# Substitutions in a nanobody against a Snodgrassella peptidase

Target, a peptidase from Snodgrassella: MSVIYNQDEEIIAICRHWLEQAVIGLNLCPFARKPYNLKRLRFSISHARHLDAFLEFIEQEIQLLLQTPAHETETTLIIEPSLFTDFETFLDAVTLAEDVLQEIGANGIIQIAPFHPEFQFADEPKDDISNYTNRSPYPILHLIRESSIDQAIAAFPDAATIYERNKALLREMGMEGWTKLAIEYPLQKSK

Starting nanobody, numbered sequentially along the chain: QVQLQESGGGLVQAGGSLRLSCAASGNTSLIYLMGWYRQAPGKEREFVAGITKGGITNYADSVKGRFTISRDNAKNTVYLQMNSLKPEDTAVYYCAVIAMSEDGSLILSEYWGQGTQVTVSS

The two are predicted to dock like this:
């Protein structure tokens, strides 16, 4: 097996553990369990070496999702393990990825949600545990169908309370509780 | 910061019809759910009807077949056509919306109008 294949399997395993223990296990997204349990979540790893190659990869993944029935692939997690260790650089890439959506006419059909090891909500301090709702092991762009969001909100009208509930849960659990989930953060320096 | 303005309420005879409108203004990006609740004197507020951005509708059992919800996404306006009105439909009707933040963080917020009175006389 190639070195790239072994690294990809490890990256997916780390992200799958995070998804199972945090996102689903803490019910941080009440709609994530169904796509995951029905095997309709695609993991896709970028091996792009430069930003413009990454944006081309994003476009290809958007087109693939648009051409694929939701019962086969409902959503895609695009993992970029190398280019965007810096959070501000990652946010610039997210903005450019949203421009790609608009250029190909997919705005209003596909939504992008960002995840990053250093994720910070605009209105929260960097070290606030509430940021951990979006702190993935690697930089991730989550491609979500607007129709899937629409269906989830139709089925769960209390969805507007999720953000405040998640903040309260994480603050009660604290960093000690988070550490017990054993989620790895390979891009962060040790010690 | 979404403001909601209801209109179309009033007094109507049993068996009659009314059409409610609710226009959303302010920061209206990504409104995903628009709907109606009602509150009769001495009762708790109850769901009446809702419609998503993609057109999925839900109705309370008490209004199914009599009320029709629709929306104009370009105008951020929701309509409730109320037919075959009964005295028990008398209530203050509130418009409500759920909107997603513009920053892609998937934060959802709930917004309410001030209400419009519907009175159905027997």
């Amino acid at each position: 097996m190639s070195v790239i294949y072994n690294q990809d399997e490890e990256i997916i395993a780390i992200c799958r553990h995070w998804l199972e223990q945090a996102v689903i296990g803490l019910n941080l997204c009440p709609f994530a369990r169904k796509p995951y349990n029905l095997k309709r979540l695609r993991f896709s790893i970028s091996h792009a070496r430069h930003l413009d190659a990454f944006l081309e990869f994003i476009e290809q993944e958007i087109q693939l999702l648009l051409q694929t029935p939701a019962h086969e692939t409902e959503t895609t997690l695009i993992i970029e393990p190398s280019l965007f260790t810096d959070f501000e650089t990652f946010l610039d890439a997210v903005t450019l990825a949203e421009d790609v959506l608009q250029e190909i006419g997919a705005n209003g059909i596909i939504q992008i949600a960002p995840f990053h090891p250093e994720f910070q909500f605009a209105d929260e301090p960097k070290d606030d545990i509430s940021n951990y709702t979006n702190r993935s092991p690697y930089p991730i762009l989550h491609l979500i169908r607007e129709s899937s969001i629409d269906q989830a909100i139709a089925a769960f009208p209390d969805a507007a309370t999720i953000y405040e509930r998640n903040k309260a849960l994480l603050r009660e659990m604290g960093m000690e509780g988070w550490t017990k989930l054993a989620i790895e953060y390979p891009l962060q320096k040790s010690k | 910061q979404v403001q909601l303005q209801e209109s179309g309420g009033g007094l109507v005879q049993a068996g009659g019809s009314l059409r409610l409108s609710c226009a959303a203004s302010g920061n209206t990006s990504l409104i995903y759910l628009m709907g109606w609740y009602r509150q009769a004197p001495g009762k708790e507020r109850e769901f009446v009807a809702g419609i998503t951005k993609g057109g999925i509708t839900n109705y309370a059992d008490s209004v199914k077949g009599r009320f029709t919800i629709s929306r104009d996404n370009a105008k951020n306006t929701v309509y409730l056509q109320m037919n075959s009105l009964k005295p028990e439909d008398t209530a203050v009707y509130y418009c409500a919306v759920i909107a997603m933040s513009e920053d892609g963080s998937l934060i959802l917020s709930e917004y309410w109008g001030q209400g419009t009175q519907v009175t159905v006389s027997s």

All structures and effects on binding described here came from computational prediction, not from laboratory measurement.

## Y32R and S105G

Predicted binding affinity following Y32R and S105G turned out lower than that of the starting nanobody, which remained the reference, the best design so far. In CDR1, Y32 had hydrogen-bonded to target E146 and lain against E146, I149 and I153. Arginine formed salt bridges with target E146 and D150 and kept I153, but lost I149. In CDR3, glycine gave up the serine's contact with target F121, and the whole pose shifted. The new charge pairs apparently did not make up for these disturbances.

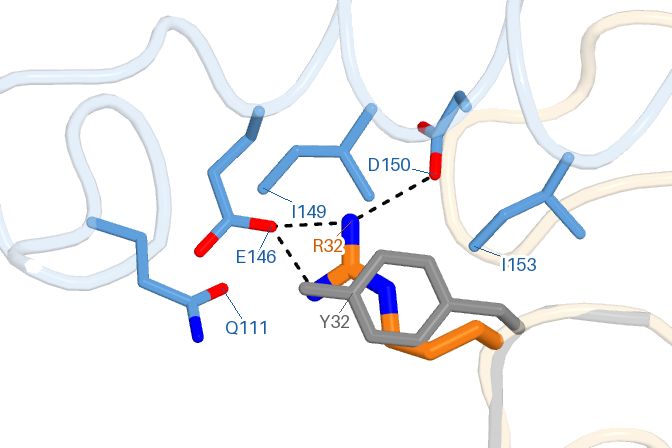
Binder Y32R near target E146, I149, D150 and I153, with the old side chain in gray, the new one in orange and target residues in blue. The close-ups each come from a single predicted structure, whose polar contacts are dashed; the description keeps to bonds found in a majority of the models.

## L33I and L108V

In the L33I and L108V variant, the modelled bond with the target was far weaker than in the reference. L33 in CDR1 and L108 in CDR3 had both rested on target I153, with L108 also reaching A159 and A160. The variant could not be placed reliably and was discarded. Both replacements branch at the beta carbon, so they may have fitted this nonpolar patch poorly despite being hydrophobic.

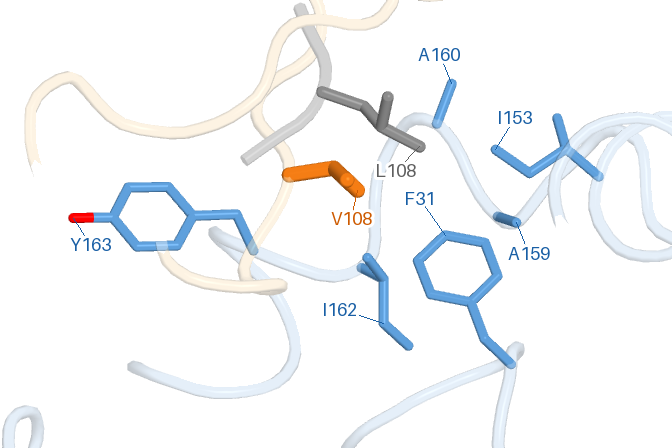
Binder L108V among target residues including I153, A159 and A160.

## T57I and E110R

The predicted interaction with the target benefited from T57I and E110R. Binder position 57, in CDR2, made no lasting contact before or after. In CDR3, E110 had simply leaned on target A160, whereas arginine formed a salt bridge with target D158 and a hydrogen bond to the backbone of P157. Offering an aspartate a positive partner in place of a negative one is the likelier explanation, although neither substitution was tested alone. Both entered the new reference.

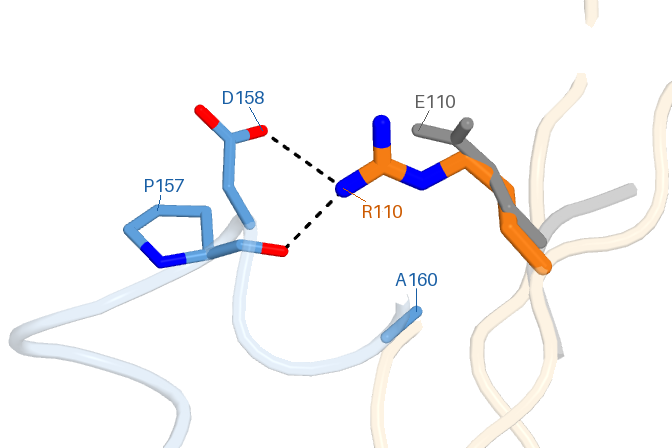
Binder E110R beside target P157, D158 and A160.

## K53V and S109G

The K53V and S109G variant was expected to bind the target far less tightly than the reference. K53 in CDR2 had only grazed target E146 and D150, as S109 in CDR3 had target A160. No dependable pose emerged, and such light contacts do not explain so large a decline. Losing a positive charge near acidic residues, or loosening the loop with glycine, may have contributed. Neither substitution was kept.

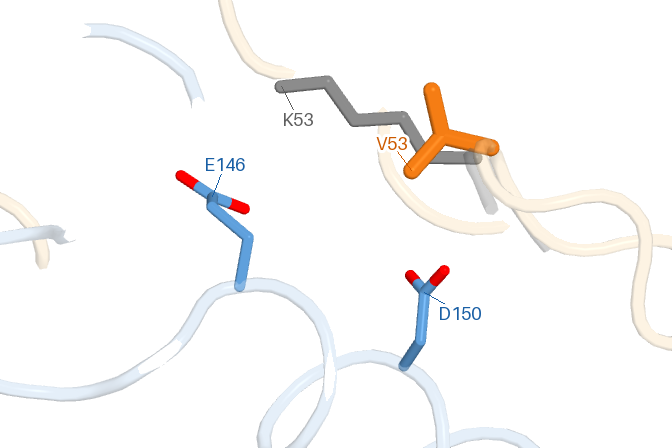
Binder K53V, laid onto the earlier design's pose, with target E146 and D150.

## I98P and L106M

Our model suggested that I98P and L106M greatly hindered recognition of the target. Both lay in CDR3, where I98 had touched target A160 and L106 had nestled against target F31, A113 and I144. The variant's placement was too uncertain to interpret. Proline restricts the backbone and removes an amide hydrogen, while methionine is more flexible than leucine, so either could have unsettled the loop. The reference stood.

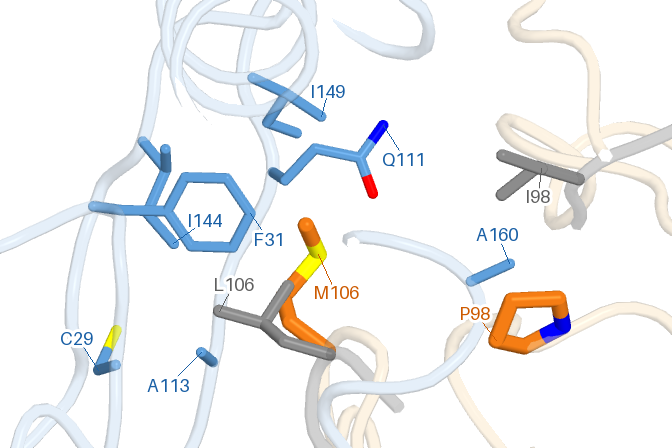
Binder L106M and I98P with target F31, A113, I144 and A160.

## I56F and S105R

Computed affinity following I56F and S105R came out lower. In CDR2, I56 had covered target D150, Q151 and A154, and phenylalanine retained only Q151 and A154. Binder R105 stayed against target F121 and added a salt bridge with D123, but elsewhere binder M100 parted from target F31. As in the first design, a new salt bridge came alongside lost packing, and the pair was dropped.

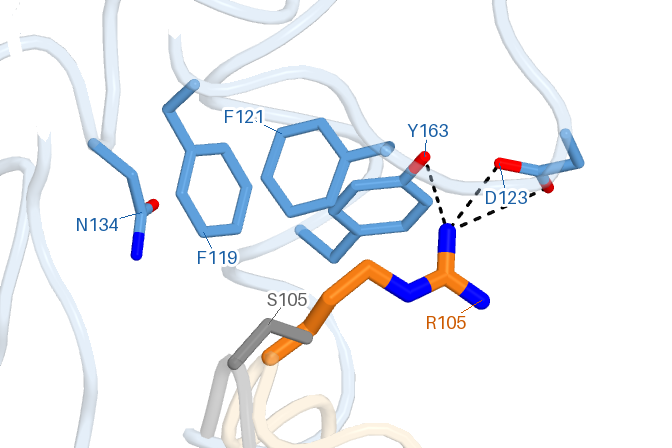
Binder S105R near target F121 and D123.

## I56M and D103N

The modelled interaction between the target and the I56M and D103N variant suffered. Methionine met the same target residues as isoleucine had. In CDR3, asparagine lost the aspartate's faint contacts with target P114 and F121. Binder M100 and S105 also came away from target F31 and F121, respectively, which hints that the cost arose in how CDR3 was seated. The reference was unchanged.

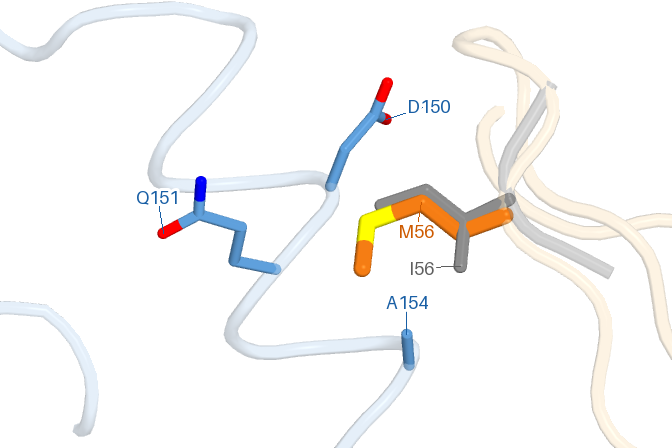
Binder I56M against target D150, Q151 and A154.

## Y32Q and I107V

The Y32Q and I107V variant was predicted to bind more tightly than the reference. Binder Y32 had hydrogen-bonded to target Q111 and E146 and pressed against E146, I149 and I153, whereas glutamine kept only I153. In CDR3, valine preserved the isoleucine's contacts with the aromatic target residues F121 and Y163. The contacts do not account for the gain, though smaller side chains might have let the loops settle more comfortably. This design became the reference.

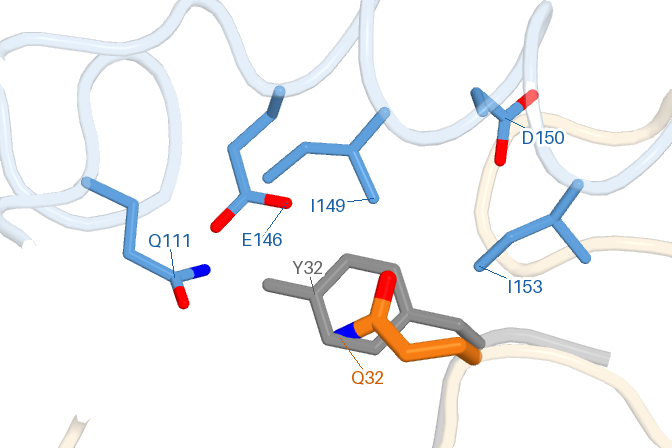
Binder Y32Q with target Q111, E146, I149 and I153.

## D103P and R110L

The D103P and R110L variant was expected to hold the target less tightly than the reference. Leucine maintained contact with target A160 but could not replace the arginine's salt bridge with D158, and proline found no steady partner. Binder E102 and L108 gained contacts, while binder T52 and K53 lost hydrogen bonds to target D150 and binder M100 left target F31. The result was consistent with a useful positive charge at binder position 110, without isolating it. Both substitutions were set aside.

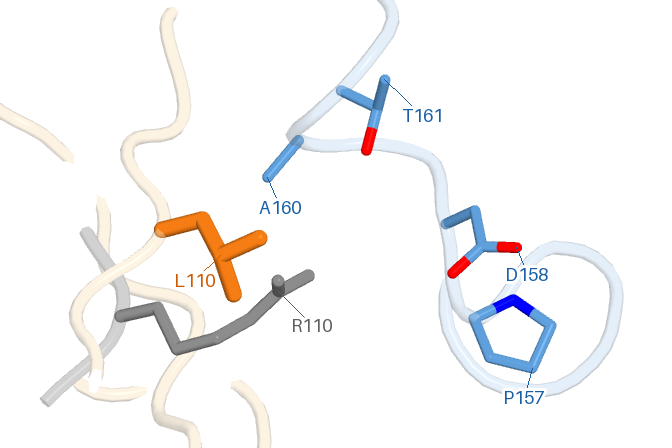
Binder R110L beside target P157, D158 and A160.

## Q32I and V107W

The model indicated that Q32I and V107W severely impaired recognition. Binder Q32 had lain against target I153, and binder V107 against target F121 and Y163, but the variant yielded no trustworthy pose. Tryptophan may have been too bulky for a site that accepted valine and isoleucine, although the loss of a polar group at binder position 32 could also have mattered. The reference was retained.

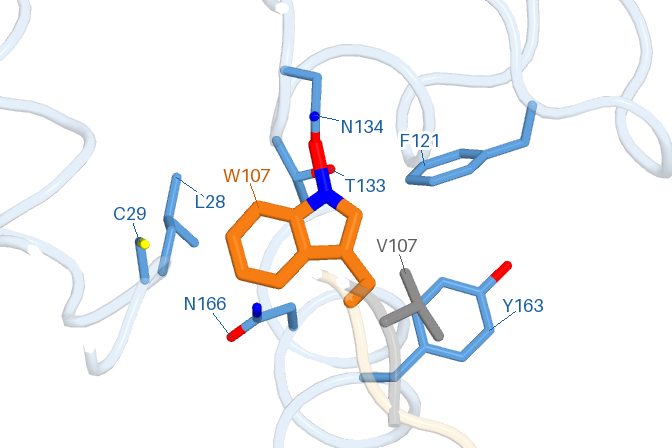
Binder V107W among target residues including F121 and Y163.

## K53H and D103W

Predicted affinity following K53H and D103W turned out far lower. In this reference, binder K53 formed a salt bridge with target E146 and a hydrogen bond from its backbone to target D150. Histidine, shorter and mostly uncharged, merely brushed D150. Tryptophan made no stable contact, and binder S105 and L108 separated from target F121 and I153, respectively. The lost lysine interactions plausibly contributed, and the design was not carried forward.

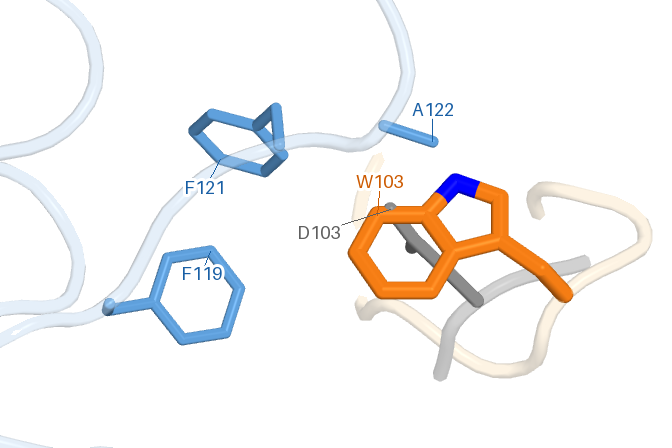
Binder D103W near target F119, F121 and A122.

## T52I and S105Y

In the T52I and S105Y variant, the computed bond with the target was much weaker than in the reference. In CDR2, isoleucine spread over target D150, I153 and A154 but lacked the hydroxyl through which T52 could hydrogen-bond to D150. Nearby, binder K53 and N58 also lost hydrogen bonds. Tyrosine lay on target A113 instead of F121, which binder D103 now contacted. The added packing apparently could not offset the disrupted polar network, and neither substitution was adopted.

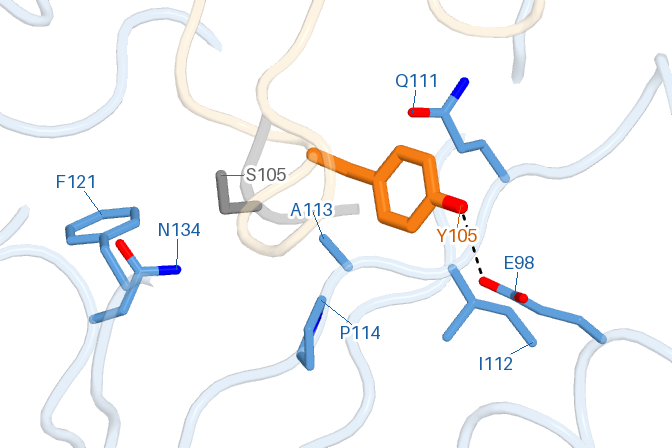
Binder S105Y with target A113, P114 and F121.

## I56V and I98Y

The predicted interaction suffered badly with I56V and I98Y. Valine, one carbon smaller than isoleucine, reached target A154 but no longer D150 or Q151. Tyrosine left target A160 and only skimmed A159. Binder K53, S105 and L108 lost contacts as well. One side chain may have been too small and the other too large, but their effects could not be separated. The reference stayed in place.

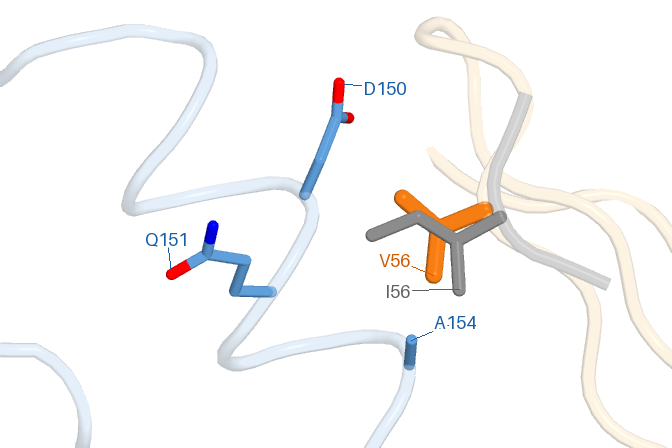
Binder I56V beside target D150, Q151 and A154.

## G54L and I98L

The G54L and I98L variant was expected to bind the target more tightly than the reference. In CDR2, G54 had offered only a backbone hydrogen bond to target D150. Leucine preserved that bond and laid its side chain across target E146, S147 and D150. Binder Q32 gained a hydrogen bond to target E146, and binder K53 packed against the same glutamate. Binder L98 touched target A160 as isoleucine had. Filling vacant space while sparing the polar contacts probably helped, although L98 may share the credit. Both substitutions joined the reference.

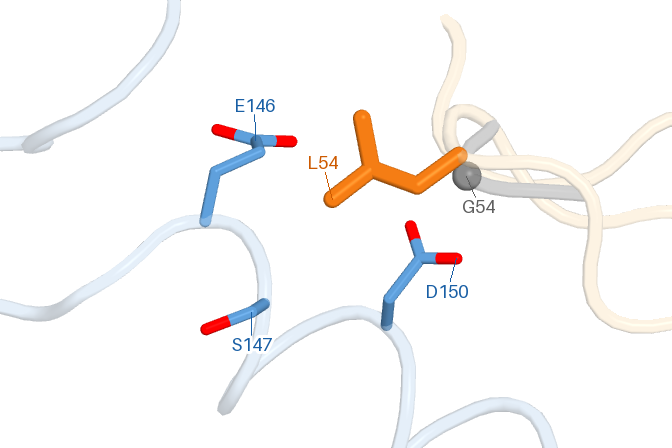
Binder G54L with target E146, S147 and D150.

## D103N and G104R

Our model suggested that D103N and G104R hindered recognition. In CDR3, G104 had lightly touched target I112, A113 and P114, and arginine instead formed a salt bridge with target E98. Asparagine kept only a glancing contact with target P114, and binder Q32 lost its hydrogen bond to target E146. The loop may have relied on the glycine's conformational freedom or on the neighbouring aspartate. The pair was not retained.

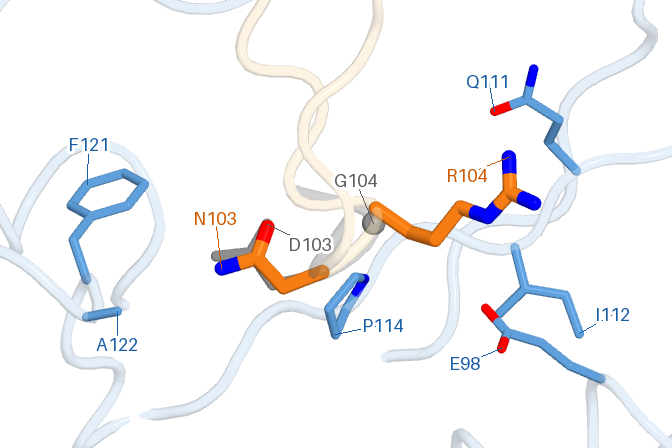
Binder G104R and D103N near target E98, P114 and F121.

## E102R and D103N

Modelled affinity following E102R and D103N proved lower. E102 in CDR3 had lacked a steady partner, whereas arginine paired with target E98. Binder N103 stayed at the fringe of the interface, and binder M100 lost target F31. Every design containing D103N had fallen behind, but always with a second substitution, so its role remained uncertain. The reference held.

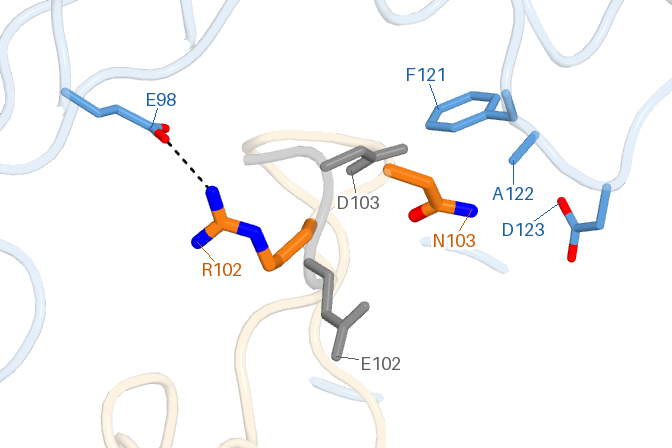
Binder D103N and E102R with target E98, F121, A122 and D123.

## T52S and S109P

In the T52S and S109P variant, the predicted bond with the target was far weaker than in the reference. Serine kept the hydrogen bond to target D150 but, lacking the threonine's methyl group, no longer packed against D150 or A154. Proline gained target Y163, yet binder M100 lost target F31 and I149, and binder L108 lost target A159. Reduced packing in CDR2, a distorted CDR3, or both could have been responsible. The design was discarded.

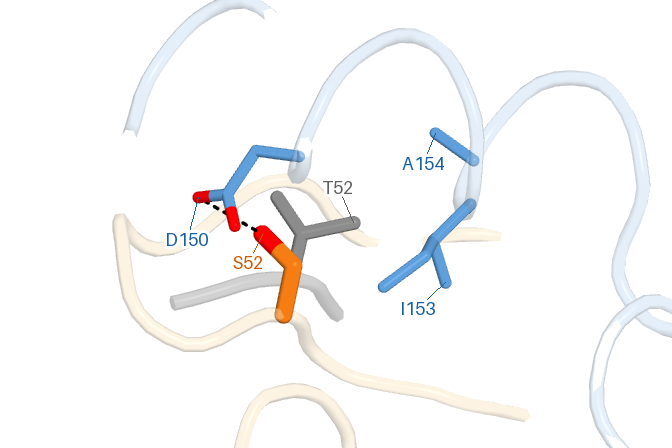
Binder T52S beside target D150, I153 and A154.

## The design with Y32Q, G54L, T57I, I98L, I107V and E110R

The best design overall was the reference established by G54L and I98L. It was predicted to bind far better than the starting nanobody, with moderate confidence in the modelled interface.

Final sequence: QVQLQESGGGLVQAGGSLRLSCAASGNTSLIQLMGWYRQAPGKEREFVAGITKLGIINYADSVKGRFTISRDNAKNTVYLQMNSLKPEDTAVYYCAVLAMSEDGSLVLSRYWGQGTQVTVSS

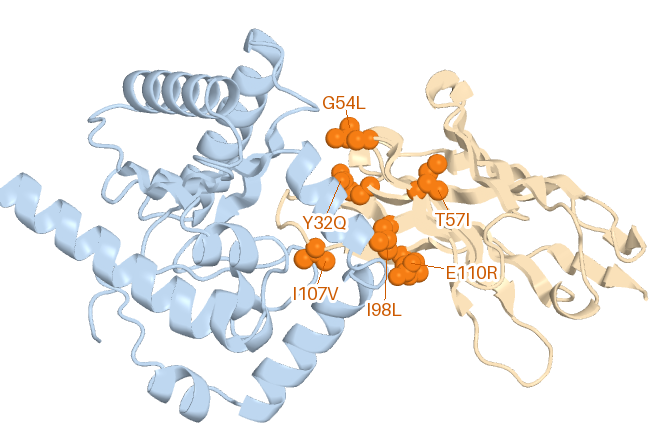
The whole final complex, with the target in pale blue, the binder in pale orange and the side chains that differ from the start as orange spheres.

## What this target wants from a binder

Along the target's helical stretch from E146 to A154, the predictions favored polar contacts supported by close packing. On the binder, this meant threonine at 52, offering both a hydroxyl and a methyl group, lysine at 53, leucine at 54 and isoleucine at 56. Binder Q32 and N58 supplied further hydrogen bonds, and binder L33 covered target I153.

In CDR3, the predictions favored medium-sized nonpolar side chains. Binder L98 and L108 met target A160, binder M100 and L106 met target F31, and binder V107 met target F121 and Y163. The best design also kept a small serine at 105 against target F121 and a positive charge at 110 opposite target D158.

The predictions disfavored designs that put proline or large aromatic residues into CDR3, replaced binder D103 or S109 despite their faint contacts, or gained salt bridges to target E98, D123 or D150 while losing existing contacts. Even conservative exchanges appeared in sharply poorer designs, suggesting that shape mattered alongside chemical class. Because all substitutions came in pairs, each preference at a single position remains an inference.